An aspartate on a strand of the bacterial chemotaxis protein CheW marked the site targeted here, close to a patch of valine and isoleucine side chains. The binder was a 64-residue miniprotein. All structures and outcomes below were computed by prediction, and none was measured in the laboratory.

Target sequence: MDNSVLNETKQYLTFKLTDEVFGVDVAQVREILDYVKITKVPQTPEFMKGVINLRGSVVPVVDMNLKFGMSSTEKTVNTCIVVVEVKIGDETTVIGALVDSVQEVFEIESKNIEPAPKIGTRLKTEFIKGMGKHNETFIIILDIDKVFSSEELNLVQNTVNAKTNEETLIS

Starting binder: PSYRIVDFNSYEDAKEVIEELGLDPSVVKIDGGKVIVRGENKKEAEELVEKIRKKYEEYLKENQ

Structure prediction before any mutation:
Amino acid sequence: MDNSVLNETKQYLTFKLTDEVFGVDVAQVREILDYVKITKVPQTPEFMKGVINLRGSVVPVVDMNLKFGMSSTEKTVNTCIVVVEVKIGDETTVIGALVDSVQEVFEIESKNIEPAPKIGTRLKTEFIKGMGKHNETFIIILDIDKVFSSEELNLVQNTVNAKTNEETLIS
Amino acid sequence: PSYRIVDFNSYEDAKEVIEELGLDPSVVKIDGGKVIVRGENKKEAEELVEKIRKKYEEYLKENQ
Repeated sequence: MDNSVLNETKQYLTFKLTDEVFGVDVAQVREILDYVKITKVPQTPEFMKGVINLRGSVVPVVDMNLKFGMSSTEKTVNTCIVVVEVKIGDETTVIGALVDSVQEVFEIESKNIEPAPKIGTRLKTEFIKGMGKHNETFIIILDIDKVFSSEELNLVQNTVNAKTNEETLIS
Repeated sequence: PSYRIVDFNSYEDAKEVIEELGLDPSVVKIDGGKVIVRGENKKEAEELVEKIRKKYEEYLKENQ
């Protein structure tokens, strides 16, 4: 049984941030939402866009353009929130990634994924699994588990929890 | 285009449901227990999801 050979090809959900195409392993994508109103959380970094209510759960939303040092994501009919499940330490966390548009879902063989270039990128190399190519277009394959830090996510959760507790005690 | 995801218990369940509905790769792709649905707009994507969910419920009853 050669299940290891079958696991060399993965499907990637691709999306745009400004003029660049990125990809994330579909296995880590829980949901794809059209833009919904995001509730701002005060005293968080600008890239922490806020939170949304996803079926009763509070999900932090990160502006991926801002996270990667680009201009803020503009709301259009194509703007999406890609809900991903990421592993940070021993814990699995659900995060909304605000992106300019979702492009396509297609397979990329691991042999067609090259190491990230050391120069010419504005992203930390730890965020990038590699560079894929599809129909003459380069795709930055993200290691989504490494893009977000527990410190960044705890800022949102701590602020949300503190506000909720204060409202409960006062109300 | 608008995308949605429908979770299935297994790849085999997803494959059988999608085949019974006759949906082609332009509107669905299967990855493990996930079905990625593509509609030209929100309404079309949501209608496809409902069609898939309803068929999956029927499939589960017939195979339980």

In the starting model, that aspartate, target D34, formed salt bridges with binder R4 and K42, while binder I5, K34 and I36 lay against the nonpolar patch. Each trial was made from, and compared with, the best design so far, termed the parent.

## Trial 1

With R4->K + K29->V, in strands 1 and 2, the modelled interface deteriorated. Binder R4 had paired with target D34, whereas binder K29 had only grazed target Q11 and V105. The variant could not be placed reliably. Lysine may have been a poor substitute for arginine's broad guanidinium group, but the mutations were not separated.

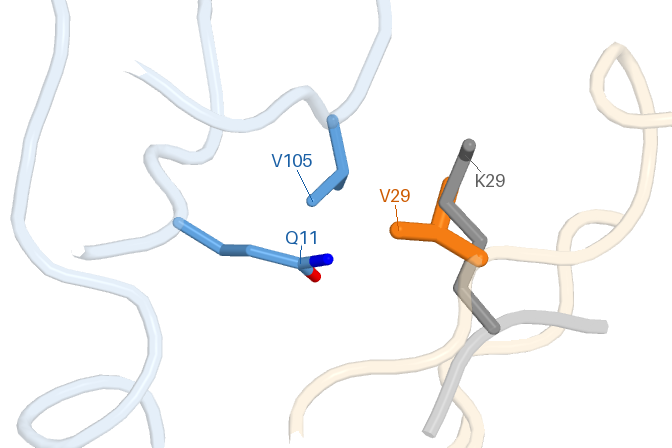
K29->V beside target Q11 and V105, with the old side chain gray, the new one orange and target residues blue. Only one of the repeated predictions is pictured each time, with dashes for its possible hydrogen bonds; some don't hold up in repeat predictions, and the text doesn't count them.

## Trial 2

K34->I, in strand 3, was expected to reduce affinity. The lysine had rested on target A27 and hydrogen-bonded to the backbone of target V29. Isoleucine lacks both the reach and the side-chain donor, which may explain why no dependable binding mode emerged.

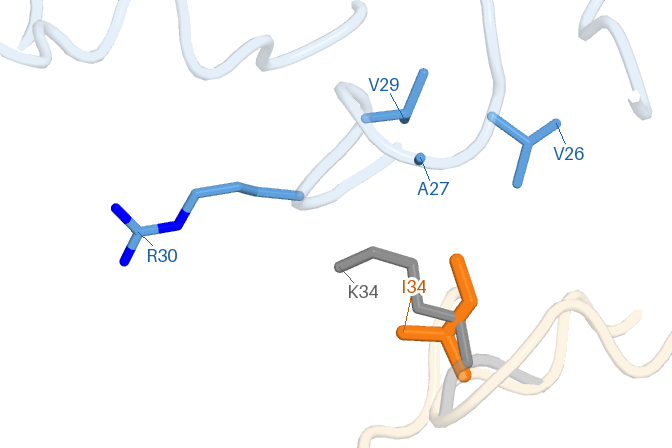
K34->I, overlaid on the parent's pose, with target V26, A27, V29 and R30.

## Trial 3

E46->K, in helix 2, greatly improved the modelled interface and was carried forward. The glutamate had made no steady target contact, but the lysine formed a salt bridge with target D34. The reversal probably replaced an unfavorable charge near this aspartate with an attractive one. Elsewhere, binder D7 now lay near the similarly charged target E85.

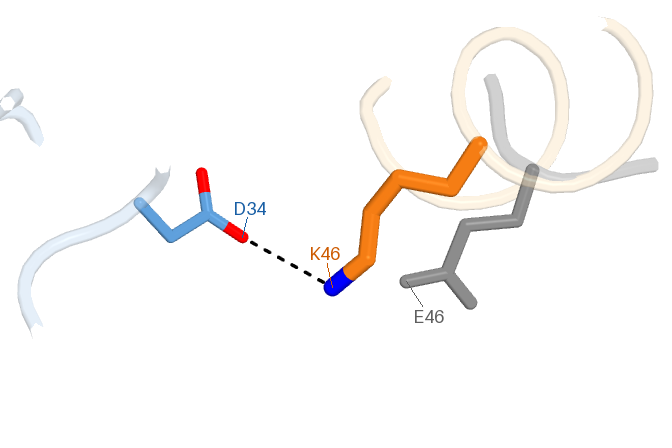
E46->K with target D34.

## Trial 4

P1->S + I36->V + K42->R was expected to enhance affinity, and the variant became the parent. Binder position 1, in a loop, stayed clear of the target. In strand 3, the smaller valine kept isoleucine's contact with target V105 but lost that with V26. In helix 2, arginine preserved lysine's packing and salt bridge with target D34 and its hydrogen bond to the target V77 backbone. Binder D7 and K34 gained packing against target R30 and V29, respectively, and binder D31 gained a hydrogen bond to target Q11. This trial alone could not assign credit.

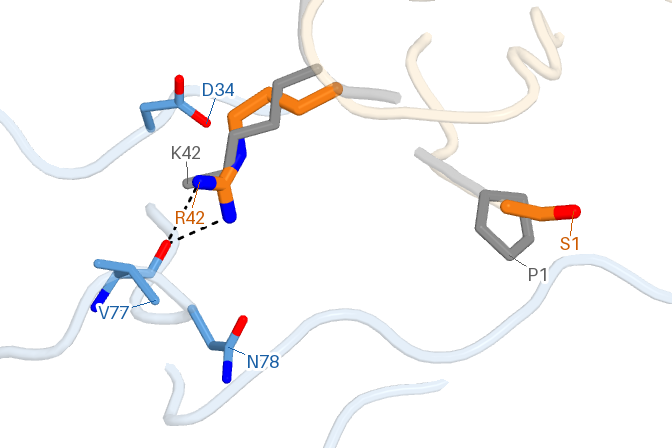
K42->R and P1->S, with target D34, V77 and N78.

## Trial 5

The modelled interface deteriorated on the reversion R42->K. Lysine retained the salt bridge to target D34 and the hydrogen bond to target V77, but no longer packed against the aspartate. Arginine therefore appeared to offer more than charge, perhaps through its larger, flat end group, and it was kept.

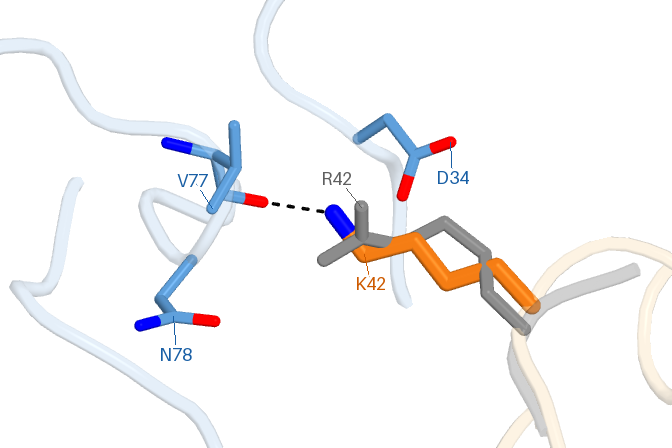
R42->K with target D34, V77 and N78.

## Trial 6

Y3->F + R4->H + R53->Y was expected to reduce affinity sharply. In the parent's strand 1, Y3 had lain against target E104 and V105, and R4 had packed against target I32 while pairing with D34. Binder R53, in helix 2, had formed a salt bridge with target E31, though near the positive target R55. No reliable complex was predicted. Losing both arginines was a plausible cause, although the tyrosine hydroxyl may also have mattered.

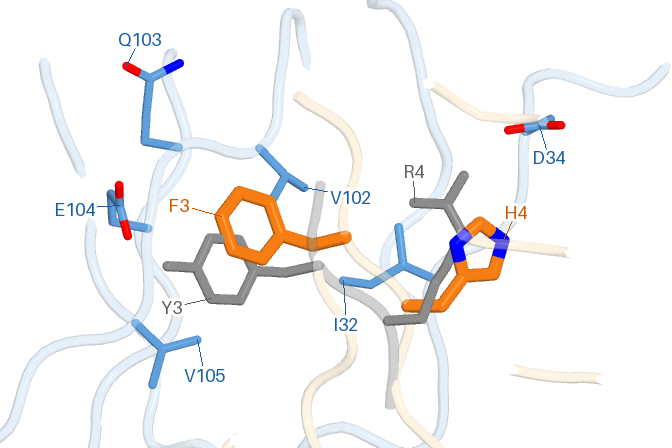
Y3->F and R4->H, with target I32, D34 and V102 to V105.

## Trial 7

R4->N + R53->H caused a large deterioration of the modelled interface. Binder N4 touched target I32 and hydrogen-bonded to its backbone, but the salt bridge to target D34 was gone. Binder H53 only brushed target E31 and R55, and binder I5 lost contact with target I32. The new hydrogen bond apparently could not offset these losses.

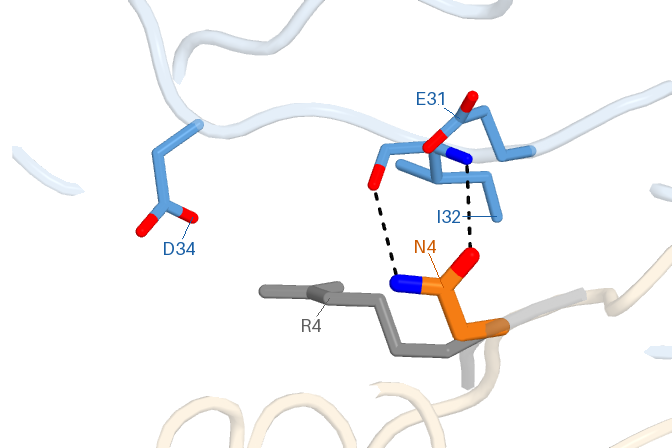
R4->N with target E31, I32 and D34.

## Trial 8

Greatly reduced affinity was expected for Y3->W + D7->P + K46->E. Binder D7, in strand 1, had packed and paired with target R30, and binder K46 had paired with target D34. The variant had no trustworthy placement. Undoing the favorable change of trial 3 probably contributed, but proline could also have distorted the strand, and tryptophan could have crowded target E104 and V105.

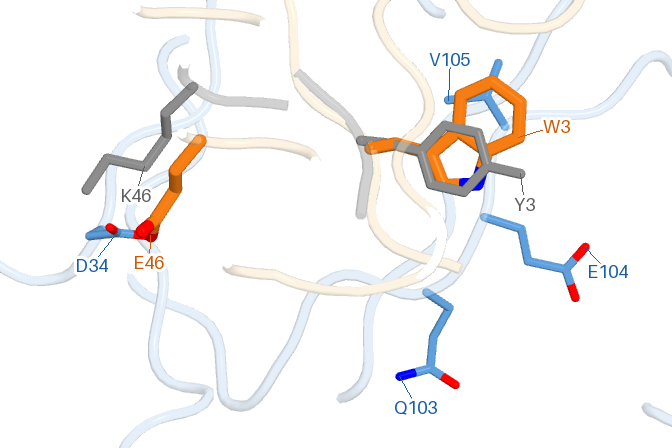
Y3->W and K46->E, with target D34, Q103, E104 and V105.

## Trial 9

The modelled interface deteriorated severely with I5->W + V36->W. Binder I5, in strand 1, had nestled among target V26, V29, R30 and I32, and binder V36 had met target V105. The variant could not be positioned with confidence, suggesting that the patch lacked room for at least one of the indole rings.

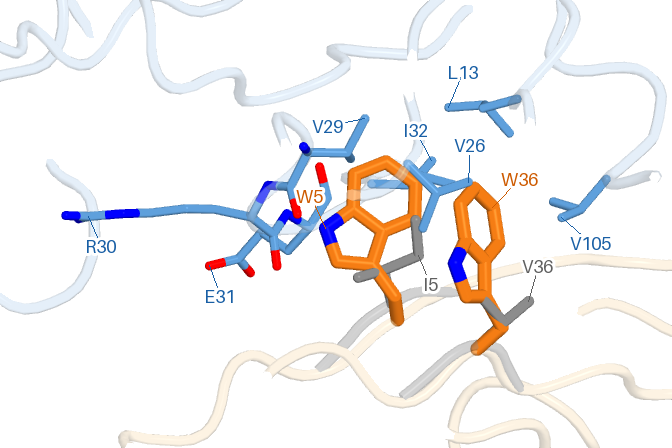
I5->W and V36->W, overlaid on the parent's pose, with target L13, V26, V29 to I32 and V105.

## Trial 10

K34->Y was expected to reduce affinity greatly. In this parent, the lysine had run along target V26, A27 and V29, hydrogen-bonded to the V29 backbone and paired with target E85. Tyrosine, like isoleucine earlier, left the binding mode unresolved. Both results pointed to a need for a flexible, positively tipped side chain.

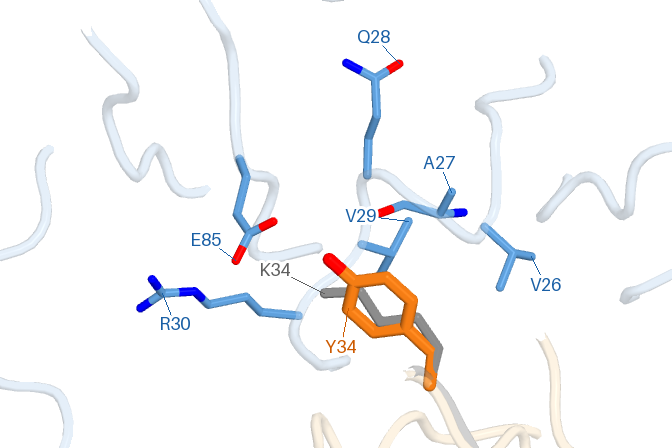
K34->Y, overlaid on the parent's pose, with target V26 to R30 and E85.

## Trial 11

After K46->I, the modelled interface deteriorated sharply. The mutation removed the amine that had paired with target D34, and no convincing complex remained. Since both glutamate and isoleucine fared much worse than lysine, the positive charge itself seemed valuable, beyond the mere absence of an acid.

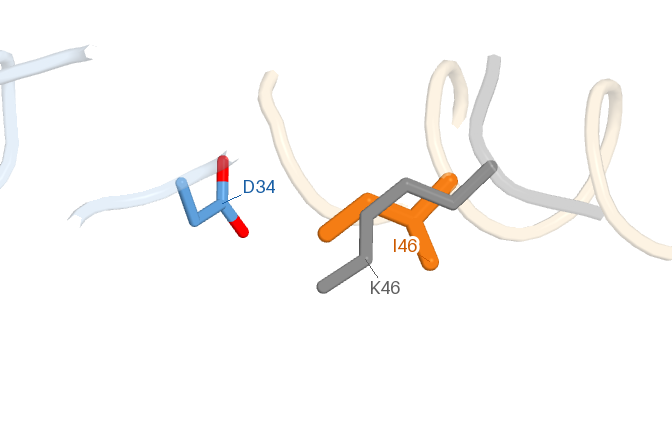
K46->I with target D34.

## Trial 12

Y3->L + R4->M + R53->P was expected to reduce affinity by a wide margin. It removed the ring that had lain on target E104 and V105 and the charges that had paired with target D34 and E31. Proline may also have disrupted helix 2. With the variant's placement uncertain, these effects could not be distinguished.

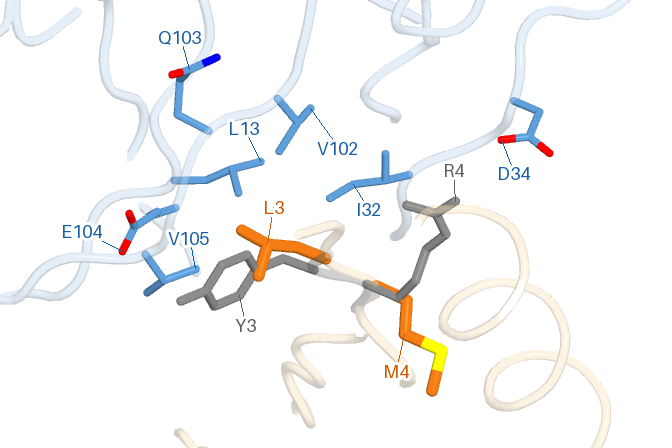
Y3->L and R4->M, with target L13, I32, D34 and V102 to V105.

## Trial 13

With D7->S + D31->N, the modelled interface improved, and both mutations entered the parent. Binder S7 still packed against target R30, but hydrogen-bonded to its backbone in place of the former salt bridge, and no longer presented a negative charge to target E85. Binder N31, in strand 2, kept the hydrogen bond to target Q11. Shedding acids near an acidic surface may have helped, although neither mutation was tested alone.

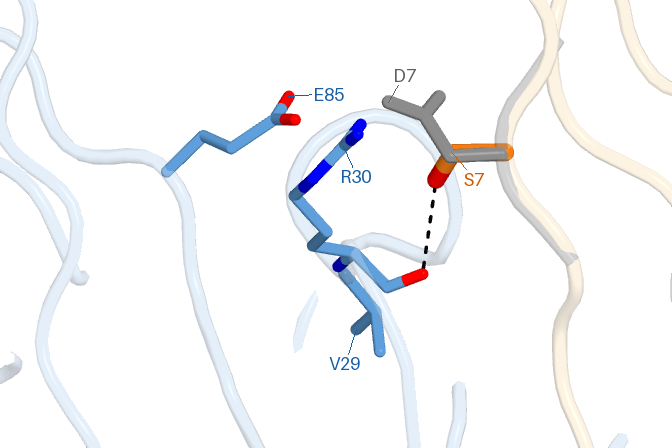
D7->S with target V29, R30 and E85.

## Trial 14

R4->E + I5->M made the modelled interface deteriorate greatly. Binder E4 lost the salt bridge to target D34 and scarcely reached target I32. Binder M5 kept the contacts with target V26, V29 and I32 and added target E31, while binder N31 gained packing on target V26. Because packing at position 5 survived, the charge reversal was the likelier cause.

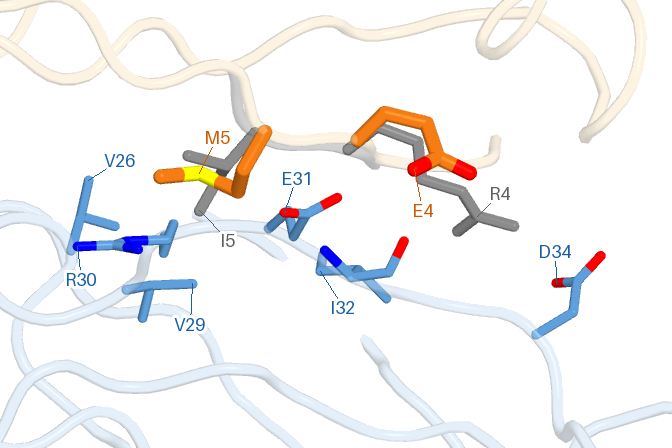
I5->M and R4->E, with target V26, V29 to I32 and D34.

## Trial 15

D13->E + E20->M + V49->A left the modelled interface essentially unchanged, and the parent was retained. Binder positions 13 and 20, in helix 1, and 49, in helix 2, made no persistent target contact before or after, which probably explained the tolerance.

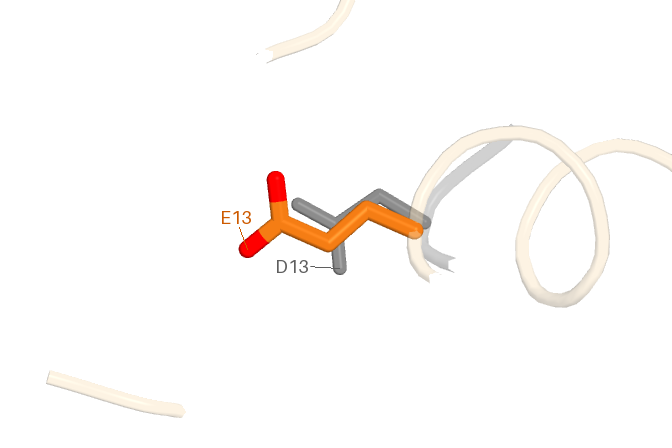
D13->E, with no target residue near enough to be drawn.

## Trial 16

E40->K + K54->R + K55->E was expected to have little effect on affinity and was not adopted. Neither the old nor the new side chains, in a binder loop (40) and helix 2 (54 and 55), engaged the target steadily. Charge seemed to matter mainly at the interface, although the opposing reversals could have cancelled.

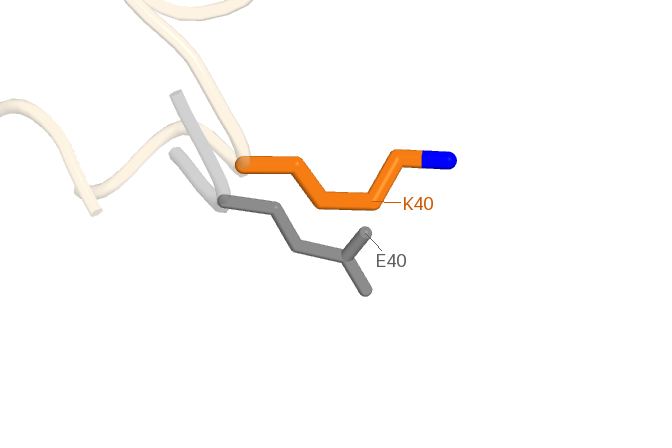
E40->K, with no target residue close enough to show.

## Final design and target preferences

The best design came from trial 13 and carried P1->S + D7->S + D31->N + I36->V + K42->R + E46->K. Its interface was confidently predicted and greatly improved over that of the starting model.

Final binder: SSYRIVSFNSYEDAKEVIEELGLDPSVVKINGGKVVVRGENRKEAKELVEKIRKKYEEYLKENQ

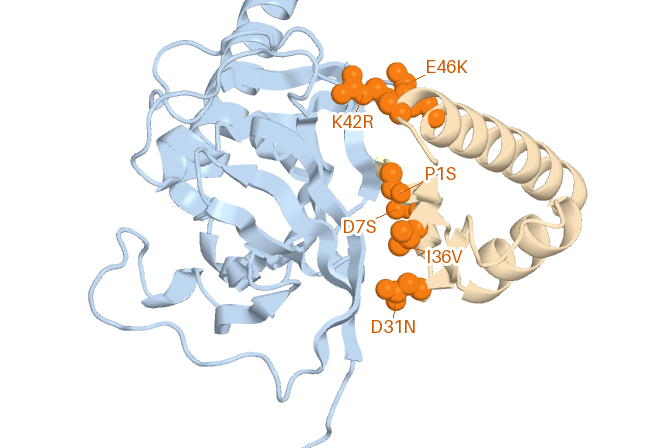
The final complex, with the target pale blue, the binder pale orange and side chains that differ from the start as orange spheres.

The predictions favored, above all, positive side chains around target D34: arginine at binder position 4, arginine over lysine at 42, and lysine at 46. Binder R53 paired with target E31, although its contribution was never isolated. Lysine was preferred at binder position 34, where it combined packing, a hydrogen bond to the target V29 backbone and a salt bridge to target E85.

Over target V26, V29, I32 and V105, the favored design placed the modest aliphatic side chains of binder I5 and V36, with binder Y3 on target E104 and V105. Neutral hydrogen-bonding residues at binder positions 7 and 31 were jointly preferred to aspartates. The predictions disfavored variants that neutralized or reversed the charges facing target D34, replaced binder K34 with a branched or aromatic residue, put tryptophans on the nonpolar patch, or included proline in a contacting strand or helix.